# Fitting a minibinder to a charged and oily site on a diphosphokinase

How do you grip a surface that is both oily and charged? Nonpolar side chains favor burial, but covering a lysine or arginine strips away its water, a cost that usually needs a polar partner to repay. Our site mixes both chemistries across a pair of helices and nearby loops. It belongs to 2-amino-4-hydroxy-6-hydroxymethyldihydropteridine diphosphokinase from Candidatus Nitrosacidococcus, and the binder is a 65-residue minibinder. Every structure and outcome here is computed, not measured.

Target sequence: MARAYVSIGSNIEKEKNIRASIYLLQNRYSPLTISQIFESESIGFQGDNFYNLVVGFNTTESVEDLVSYFNKIEQLCGRKQNGTRFSSRPLDLDLLLYDDLILNLQQPKVQIPREDIIHYAFVLQPLAEIAPNEVHPILKKPYMELWHSFNKSLSSLWPIEIAL

Starting binder: SKKEIYKKLLKAIKKLLKKNPDDDEAMELYVIVFSAYEDKDGKSKLSDKKIERVLKRIERVAAAQ

Structure prediction before any mutation:
Amino acid sequence: MARAYVSIGSNIEKEKNIRASIYLLQNRYSPLTISQIFESESIGFQGDNFYNLVVGFNTTESVEDLVSYFNKIEQLCGRKQNGTRFSSRPLDLDLLLYDDLILNLQQPKVQIPREDIIHYAFVLQPLAEIAPNEVHPILKKPYMELWHSFNKSLSSLWPIEIAL
Amino acid sequence: SKKEIYKKLLKAIKKLLKKNPDDDEAMELYVIVFSAYEDKDGKSKLSDKKIERVLKRIERVAAAQ
């Protein structure tokens, strides 16, 4: 049994895509630990604001099985109702952590611990909320400590409430 | 109403997904009907023909399980 953490992000049909992804994850990996959902401004004015959250769960599935299932959810939520696929992904499901595993695969492309954890407030804040005392496999520091030392001066991020 | 129809379809699809969470057809049906159920601007609304096709697909998955 391994502990996994997943970053969920969306800037297109955000509530619907997040609700659908949570249902599918919950149906397969229950129980889920679900962070608050945060809204942030897109970098460089490339689209609408993002919604972001982190989800944690226990699983017997491999990293490859998790990534395969996440890709399936992303593909389903990337389709328009007229059958035309979006040119960009309206939903991102990114594996952040799998126990204390350090892994860098090219096919499928997987990097864990994911670098986004230490680079983006919209990943680190929700992760630290639900896993404050867990330790980063490389940095050997609790996520709560990483969050407290994180440079927040350039962050534009606020919690929102969405019924899941 | 169509909202009530979508609700009944979702209930049936959720039962299929509970039995087999990895069923590709049931996952696709879930996303299609859930999008229609959550639709606020009419872009995801299903026609009566599409609803009939969804129901037949649900029945086919149920028979295969």
């Amino acid at each position: 049994m391994a502990r996994a953490y997943v970053s969920i992000g969306s800037n297109i049909e955000k509530e619907k895509n997040i609700r659908a992804s949570i249902y599918l994850l919950q149906n397969r990996y229950s129980p889920l630990t679900i962070s608050q959902i945060f809204e942030s401004e897109s970098i460089g004015f490339q689209g609408d604001n993002f919604y972001n959250l982190v989800v944690g769960f226990n699983t017997t599935e491999s990293v490859e099985d998790l990534v395969s299932y996440f890709n399936k959810i992303e593909q389903l939520c990337g389709r328009k109702q007229n059958g035309t696929r979006f040119s960009s992904r309206p939903l991102d499901l990114d594996l952040l952590l799998y126990d204390d595993l350090i892994l860098n695969l090219q096919q499928p492309k997987v990097q864990i611990p994911r670098e986004d954890i230490i680079h983006y407030a919209f990943v680190l804040q929700p992760l630290a909320e639900i896993a404050p005392n867990e330790v980063h496999p490389i940095l050997k520091k609790p996520y709560m400590e990483l969050w407290h030392s994180f440079n927040k001066s350039l962050s534009s991020l606020w919690p929102i409430e969405i019924a899941l | 109403s169509k909202k009530e129809i979508y609700k009944k379809l979702l209930k049936a699809i959720k039962k299929l997904l509970k039995k087999n969470p990895d069923d590709d057809e049931a996952m696709e049906l879930y996303v299609i009907v859930f999008s229609a159920y959550e639709d606020k601007d009419g872009k995801s609304k299903l026609s009566d023909k599409k609803i009939e096709r969804v129901l037949k697909r649900i029945e086919r998955v149920a028979a295969a399980q």

A script chooses the mutations, and each mutant is compared with the parent sequence, the best design so far. Mutated positions always belong to the binder.

## Mutant 1: E28->D and E38->D

Problem: On the binder's second helix, E28 touches target L76 and forms a salt bridge with R79, while E38 touches target K16 and pairs with R19. True or false: shortening both to aspartate improves predicted binding.

Solution: False, it underperforms. D38 keeps its bridge to target R19, but D28 loses R79, probably for lack of reach.

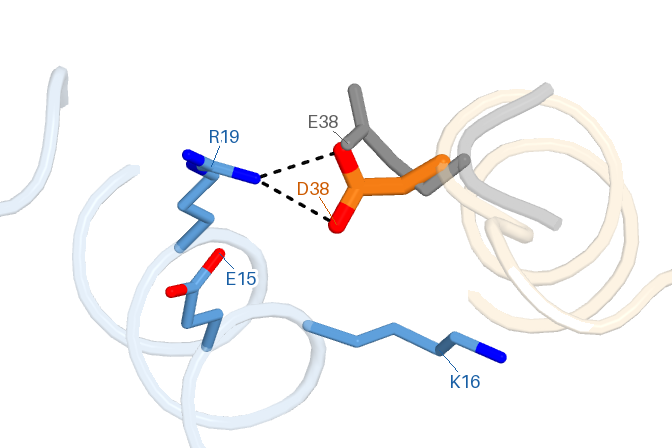
E38->D near target E15, K16 and R19, with the old side chain gray, the new one orange and target residues blue. Each close-up shows one of several predicted models, with close polar atoms joined by dashes; a bond that most other predictions lack is treated as absent in the text.

## Mutant 2: K14->G and F34->Y

Problem: K14, on the first helix, rests against target Y23. F34, on the second, covers target K16, R19 and A20. How do K14->G and F34->Y change affinity?

Solution: Predicted affinity drops sharply, and no reliable complex emerges. Glycine removes a side chain and tends to loosen helices, though the tyrosine may also contribute.

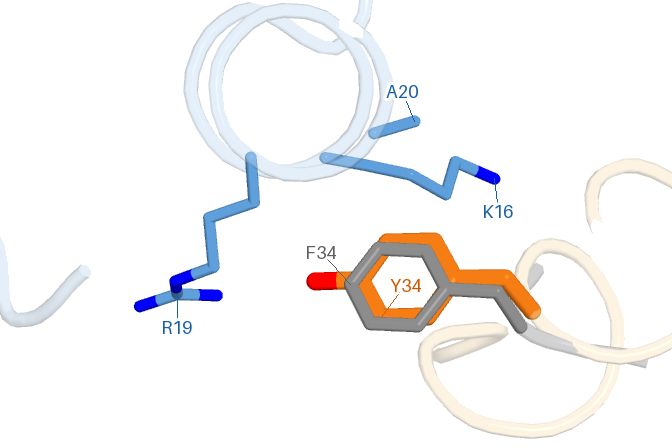
F34->Y beside target K16, R19 and A20.

## Mutant 3: E28->L and E38->D

Problem: We need a binder at least as good as the parent sequence. Do E28->L and E38->D, replacing the partners of target R79 and R19, clear that bar?

Solution: No, the prediction falls far short. L28 still touches target L76 but cannot pair with R79. Only position 28 differs from mutant 1, so the steeper loss suggests an acid suits this spot better than leucine.

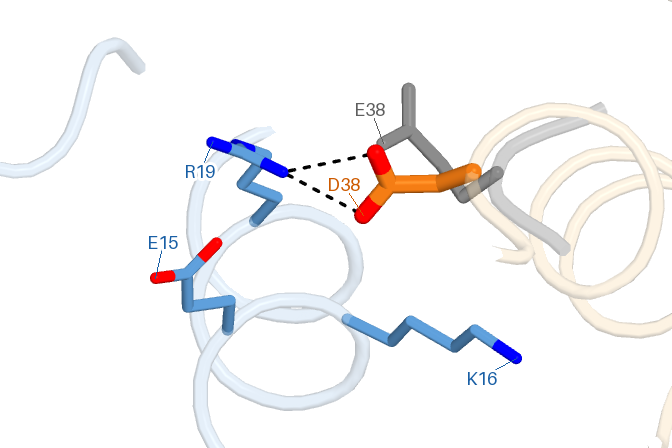
E38->D among target E15, K16 and R19.

## Mutant 4: D24->Y and E38->D

Problem: D24, early in the second helix, pairs with target K72, as E38 does with R19. Any benefit from D24->Y with E38->D?

Solution: None, the pair is a predicted liability. Y24 lies against target K72 and L76, and D38 keeps R19. The added packing may not repay the lost salt bridge.

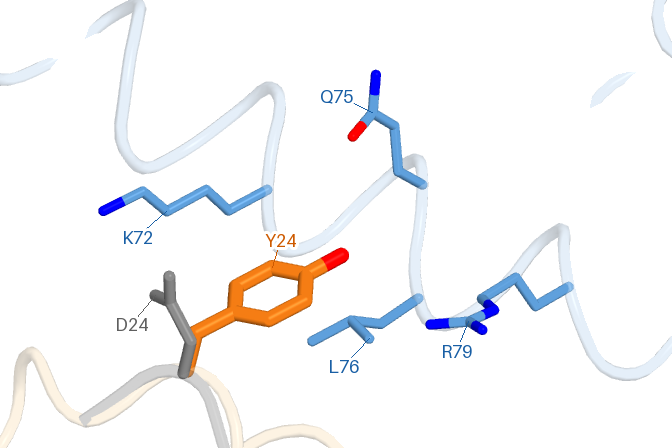
D24->Y near target K72, Q75, L76 and R79.

## Mutant 5: Y30->T and F34->Y

Problem: Y30, midway along the second helix, covers target A20, Y23 and L24, while F34 covers K16, R19 and A20. What do Y30->T and F34->Y do to recognition?

Solution: Modelled recognition suffers. T30 loses target A20, and Y34 trades K16 for Y23. The binder's first helix also rearranges its contacts, losing a backbone hydrogen bond to target N27. Threonine is plausibly too small to replace the ring.

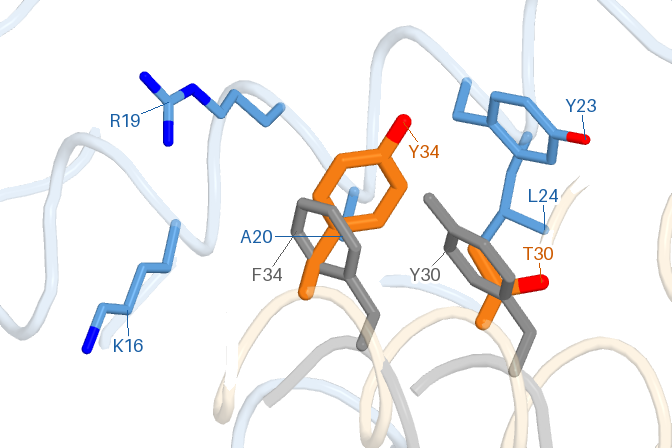
F34->Y and Y30->T against target K16, R19, A20, Y23 and L24.

## Mutant 6: M27->L and S44->Y

Problem: M27, on the second helix, touches target Y69 and L76. S44, in the loop beyond, touches target Q81. How does binding shift, if at all, with M27->L and S44->Y?

Solution: Predicted binding shifts upward. L27 nestles against target L24 and Y69. Y44 contacts target E13 and K80 and hydrogen bonds to E13, which also gains a salt bridge from binder K43. A snugger core, a better anchored loop or both could explain it. This becomes the parent sequence.

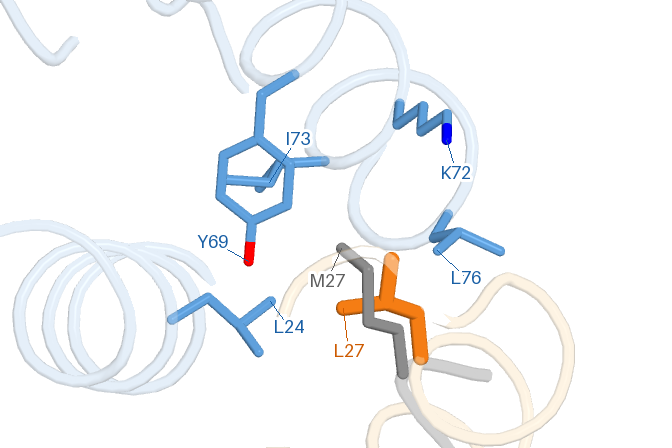
M27->L among target L24, Y69, K72, I73 and L76.

## Mutant 7: K14->T and D22->Y

Problem: K14 leans on target Y23, and D22, in the loop between the first two helices, bridges target R28 and K72. True or false: K14->T with D22->Y outperforms the parent sequence.

Solution: False, it is predicted to do far worse, with no trustworthy pose. Tyrosine cannot balance two positive charges, and threonine lacks lysine's reach. Either could matter.

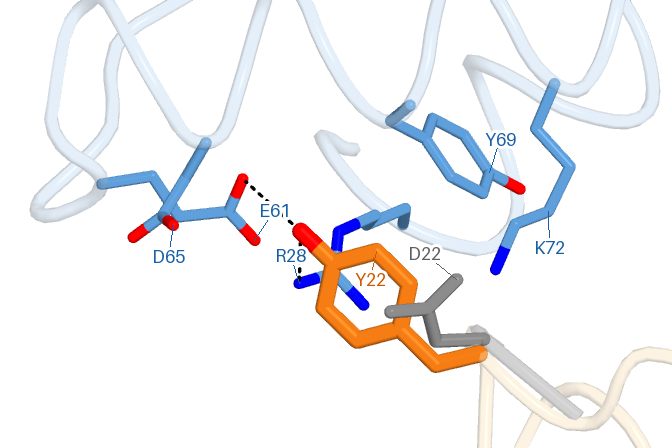
D22->Y near target R28, E61, D65, Y69 and K72.

## Mutant 8: K18->E and L27->W

Problem: K18, on the first helix, only grazes target N27, whereas L27 sits against target L24 and Y69. How do K18->E and L27->W change affinity?

Solution: Predicted affinity falls steeply, and the binder has no dependable placement. Tryptophan may overfill the space, although the charge reversal is not tested separately.

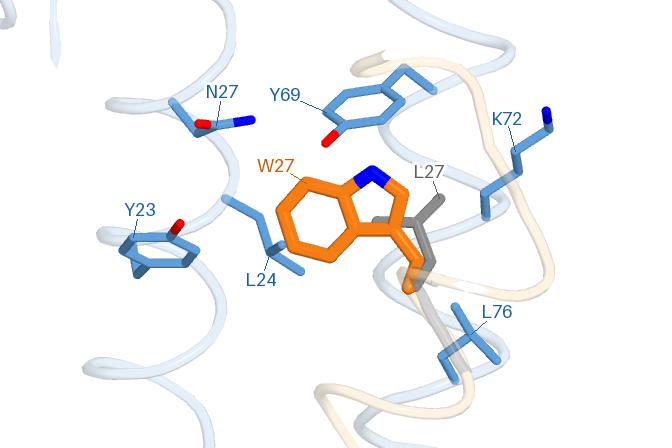
L27->W, laid onto the earlier design's pose, with target Y23, L24, N27, Y69, K72 and L76.

## Mutant 9: Y30->A and E38->F

Problem: Y30 spans target A20, Y23 and L24, and E38 pairs with target R19. Does a mutant with Y30->A and E38->F at least match the parent sequence?

Solution: No, it falls far short in the model. A30 scarcely reaches target Y23 and L24, while F38 touches R19 and L164 without a salt bridge. Backbone hydrogen bonds to target N27 and Y69 vanish too, suggesting the binder sits differently.

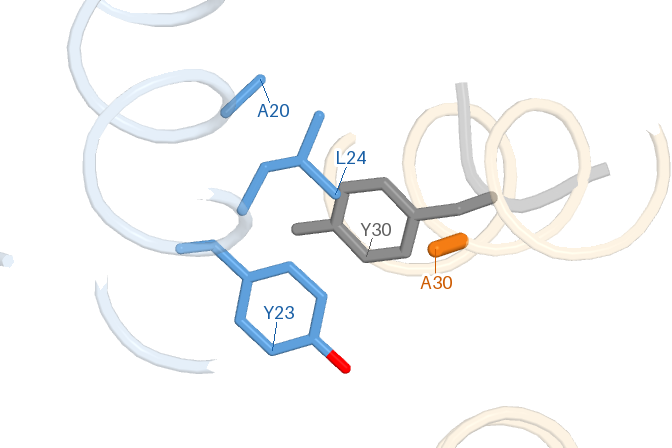
Y30->A facing target A20, Y23 and L24.

## Mutant 10: D22->W and S35->Q

Problem: D22 bridges target R28 and K72, and S35, on the second helix, now hydrogen bonds to target K16. Any benefit from D22->W with S35->Q?

Solution: None, the predicted cost is large. W22 lies against target R28 and hydrogen bonds to E61, but both salt bridges disappear. Q35 touches target K16 without the hydrogen bond. The lost polar pairings are a likely cause.

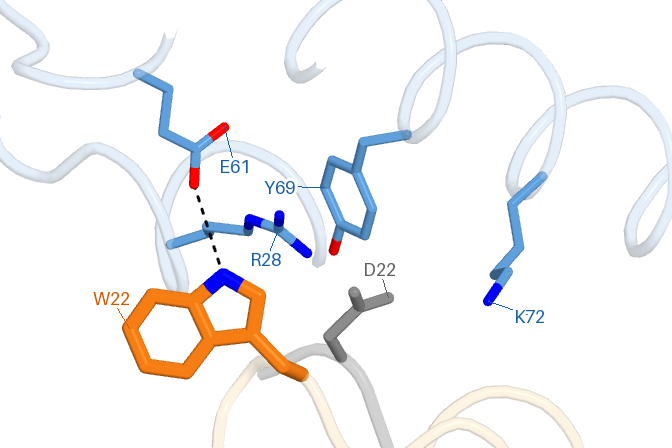
D22->W beside target R28, E61, Y69 and K72.

## Mutant 11: L17->Y and K43->R

Problem: L17, on the first helix, makes a backbone hydrogen bond with target N27, and loop residue K43 pairs with target E13. How do L17->Y and K43->R affect recognition?

Solution: Predicted recognition suffers badly, leaving no credible pose. Arginine keeps the charge, so crowding by tyrosine is a reasonable guess, but no contacts confirm it.

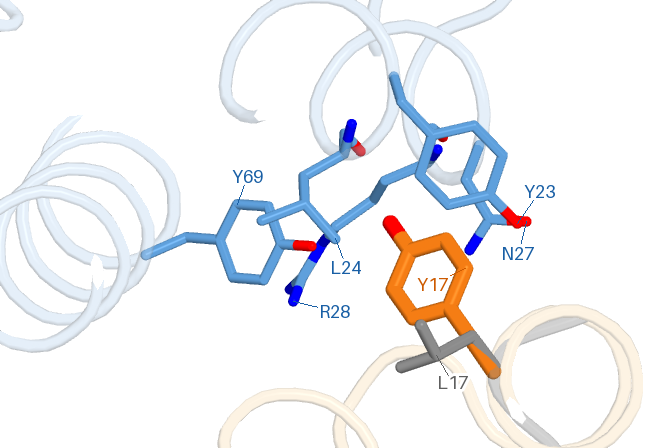
L17->Y, laid onto the earlier design's pose, with target Y23, L24, N27, R28 and Y69.

## Mutant 12: L27->Y and E38->L

Problem: L27 meets target L24 and Y69, and E38 pairs with target R19. Which way, if any, does binding move with L27->Y and E38->L?

Solution: Far downward in the prediction, with no settled complex. A ring may be too bulky at 27, and leucine cannot supply the salt bridge at 38.

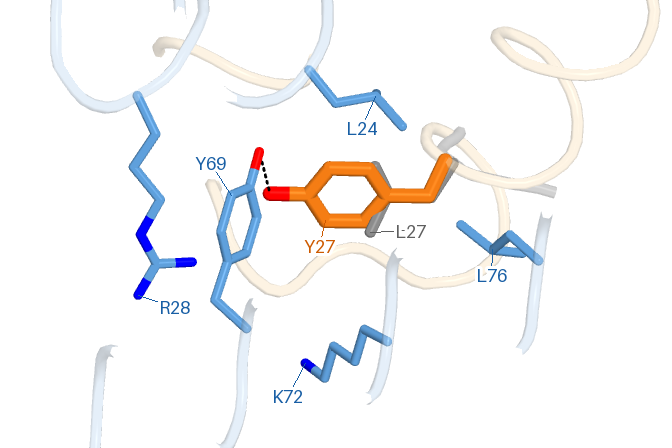
L27->Y among target L24, R28, Y69, K72 and L76.

## Mutant 13: D22->E and K43->H

Problem: D22 pairs with target R28 and K72, and K43 with target E13. True or false: D22->E with K43->H beats the parent sequence.

Solution: False, it is predicted to underperform. E22 keeps target R28 but loses K72 and approaches the like-charged E61. H43 gives up target E13 and just brushes Q81. Side-chain length seems to matter alongside charge.

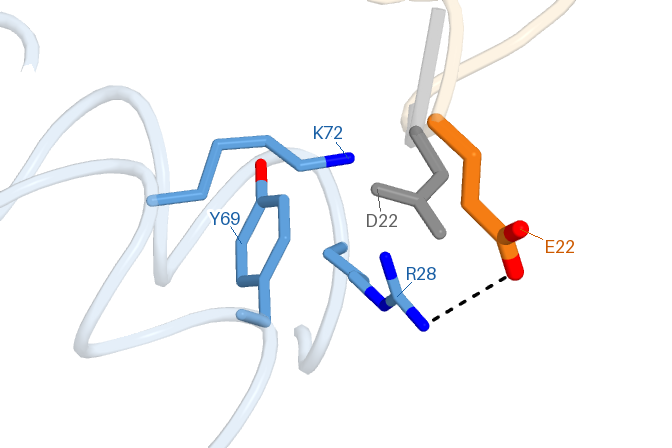
D22->E near target R28, Y69 and K72.

## Mutant 14: D24->Y and E28->R

Problem: D24 pairs with target K72, and in this parent sequence E28 simply touches target L76. What do D24->Y and E28->R do to affinity?

Solution: They lower predicted affinity greatly, and the pose becomes uncertain. Two acids go and a positive charge arrives near target K72 and R79, so repulsion is plausible.

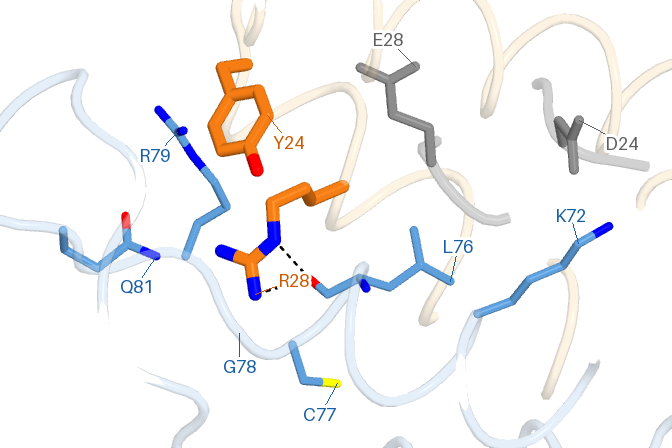
E28->R and D24->Y beside target K72, L76, C77, G78, R79 and Q81.

## Mutant 15: K14->E and L17->F

Problem: K14 rests on target Y23, and L17 makes its backbone bond with target N27. Do K14->E and L17->F keep the binder at least level with the parent sequence?

Solution: No, the prediction is far worse and yields no convincing complex. Glutamate may suit the target's aromatic ring less well than lysine, and phenylalanine may crowd the helix.

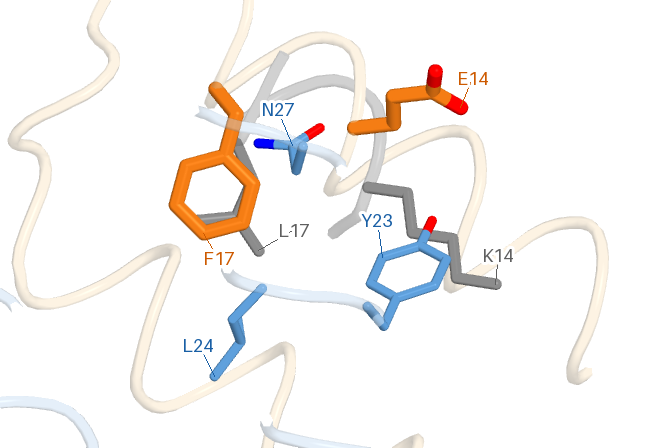
L17->F and K14->E near target Y23, L24 and N27.

## Mutant 16: Y30->F and S35->F

Problem: Y30 covers target A20, Y23 and L24, and S35 hydrogen bonds to target K16. Any benefit from Y30->F with S35->F?

Solution: Yes, a predicted benefit. F30 keeps all three contacts, and F35 lies against target K16 and N17. Binder D39 gains a salt bridge to target K16, and binder E28 regains R79. A ring may suit the lysine's carbon chain while an acid satisfies its tip, though neither mutation can claim sole credit. This becomes the parent sequence.

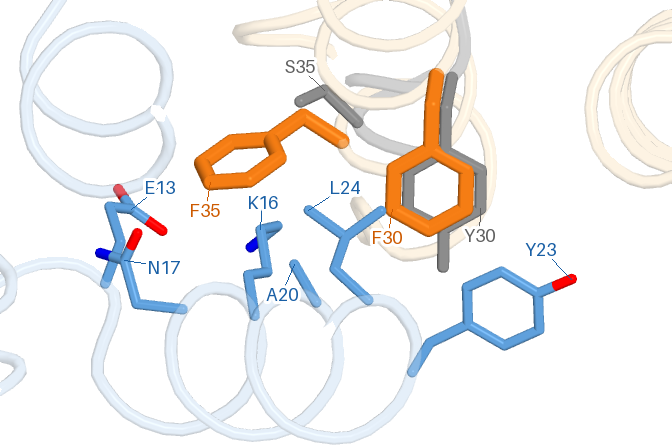
Y30->F and S35->F with target E13, K16, N17, A20, Y23 and L24.

## Mutant 17: P21->E and V31->Y

Problem: Loop residue P21 touches target R28 and makes a backbone hydrogen bond with Y69. V31, on the second helix, meets target L76 and C77. How does recognition respond to P21->E and V31->Y?

Solution: Modelled recognition suffers greatly. E21 pairs with target R28 but nears E61 and loses the Y69 bond. Y31 spreads over target A20, L24, L76, C77 and K80. Repulsion, a looser loop or crowding could outweigh those extra contacts.

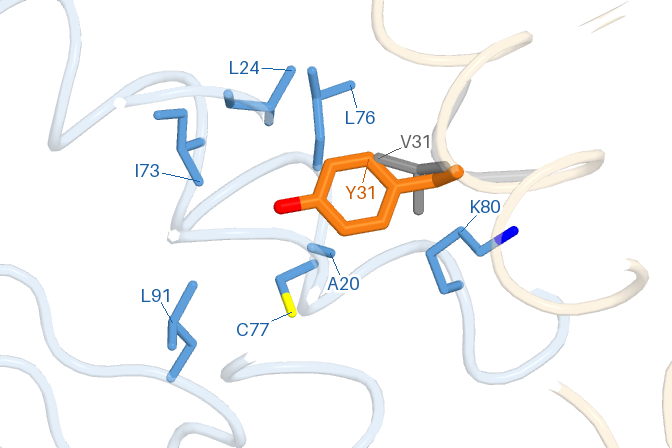
V31->Y among target A20, L24, I73, L76, C77, K80 and L91.

## Mutant 18: L27->I and F30->Y

Problem: L27 now touches target L24, Y69 and K72, and F30 covers A20, Y23 and L24. Does binding shift with L27->I and F30->Y?

Solution: It shifts downward in the model. Both residues keep their partners and I27 adds target L76, while binder V31 loses L76 and D39 stops resting against target K16. These small changes do not clearly explain the result.

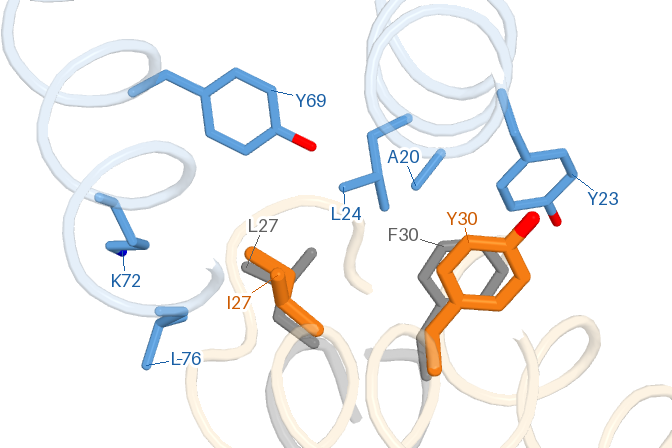
L27->I and F30->Y with target A20, Y23, L24, Y69, K72 and L76.

## Mutant 19: K14->N and L27->N

Problem: K14 contacts target Y23, and L27 contacts target L24, Y69 and K72. True or false: K14->N with L27->N outperforms the parent sequence.

Solution: False, predicted binding is far weaker, with no reliable pose. Asparagine probably offers too little reach at 14 and too much polarity at 27.

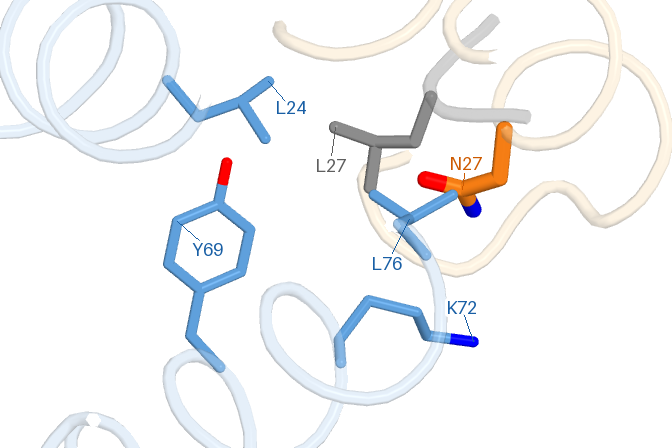
L27->N among target L24, Y69, K72 and L76.

## What this target wants

The best design is mutant 16, carrying M27->L, Y30->F, S35->F and S44->Y. It is predicted to bind far better than the starting binder, with a confidently modelled interface.

Final binder: SKKEIYKKLLKAIKKLLKKNPDDDEALELFVIVFFAYEDKDGKYKLSDKKIERVLKRIERVAAAQ

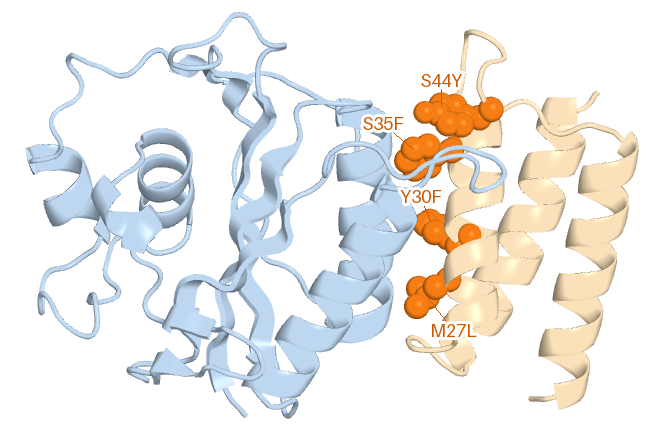
The final complex, with the target pale blue, the binder pale orange and the side chains that differ from the start as orange spheres.

Because the mutations come in pairs, preferences at single positions are inferences. The predictions favor a nonpolar stripe along the binder's second helix: leucine at 27 against target L24 and Y69, valine at 31 against L76 and C77, and phenylalanines at 30, 34 and 35 over the target helix running from K16 to L24.

Around that stripe, they favor acids. Binder D22 pairs with target R28 and K72, D24 with K72, E28 with R79, E38 with R19 and D39 with K16. Binder K43 and Y44 hold target E13, while K14, L17 and P21 contact target Y23, N27 and Y69, respectively.

The predictions argue against replacing K14 or P21, putting rings at 17, 27 or 31, putting a polar residue at 27, or shrinking 30. They also disfavor removing or resizing the acids at 22, 24, 28 and 38, especially where a new acid would approach target E61.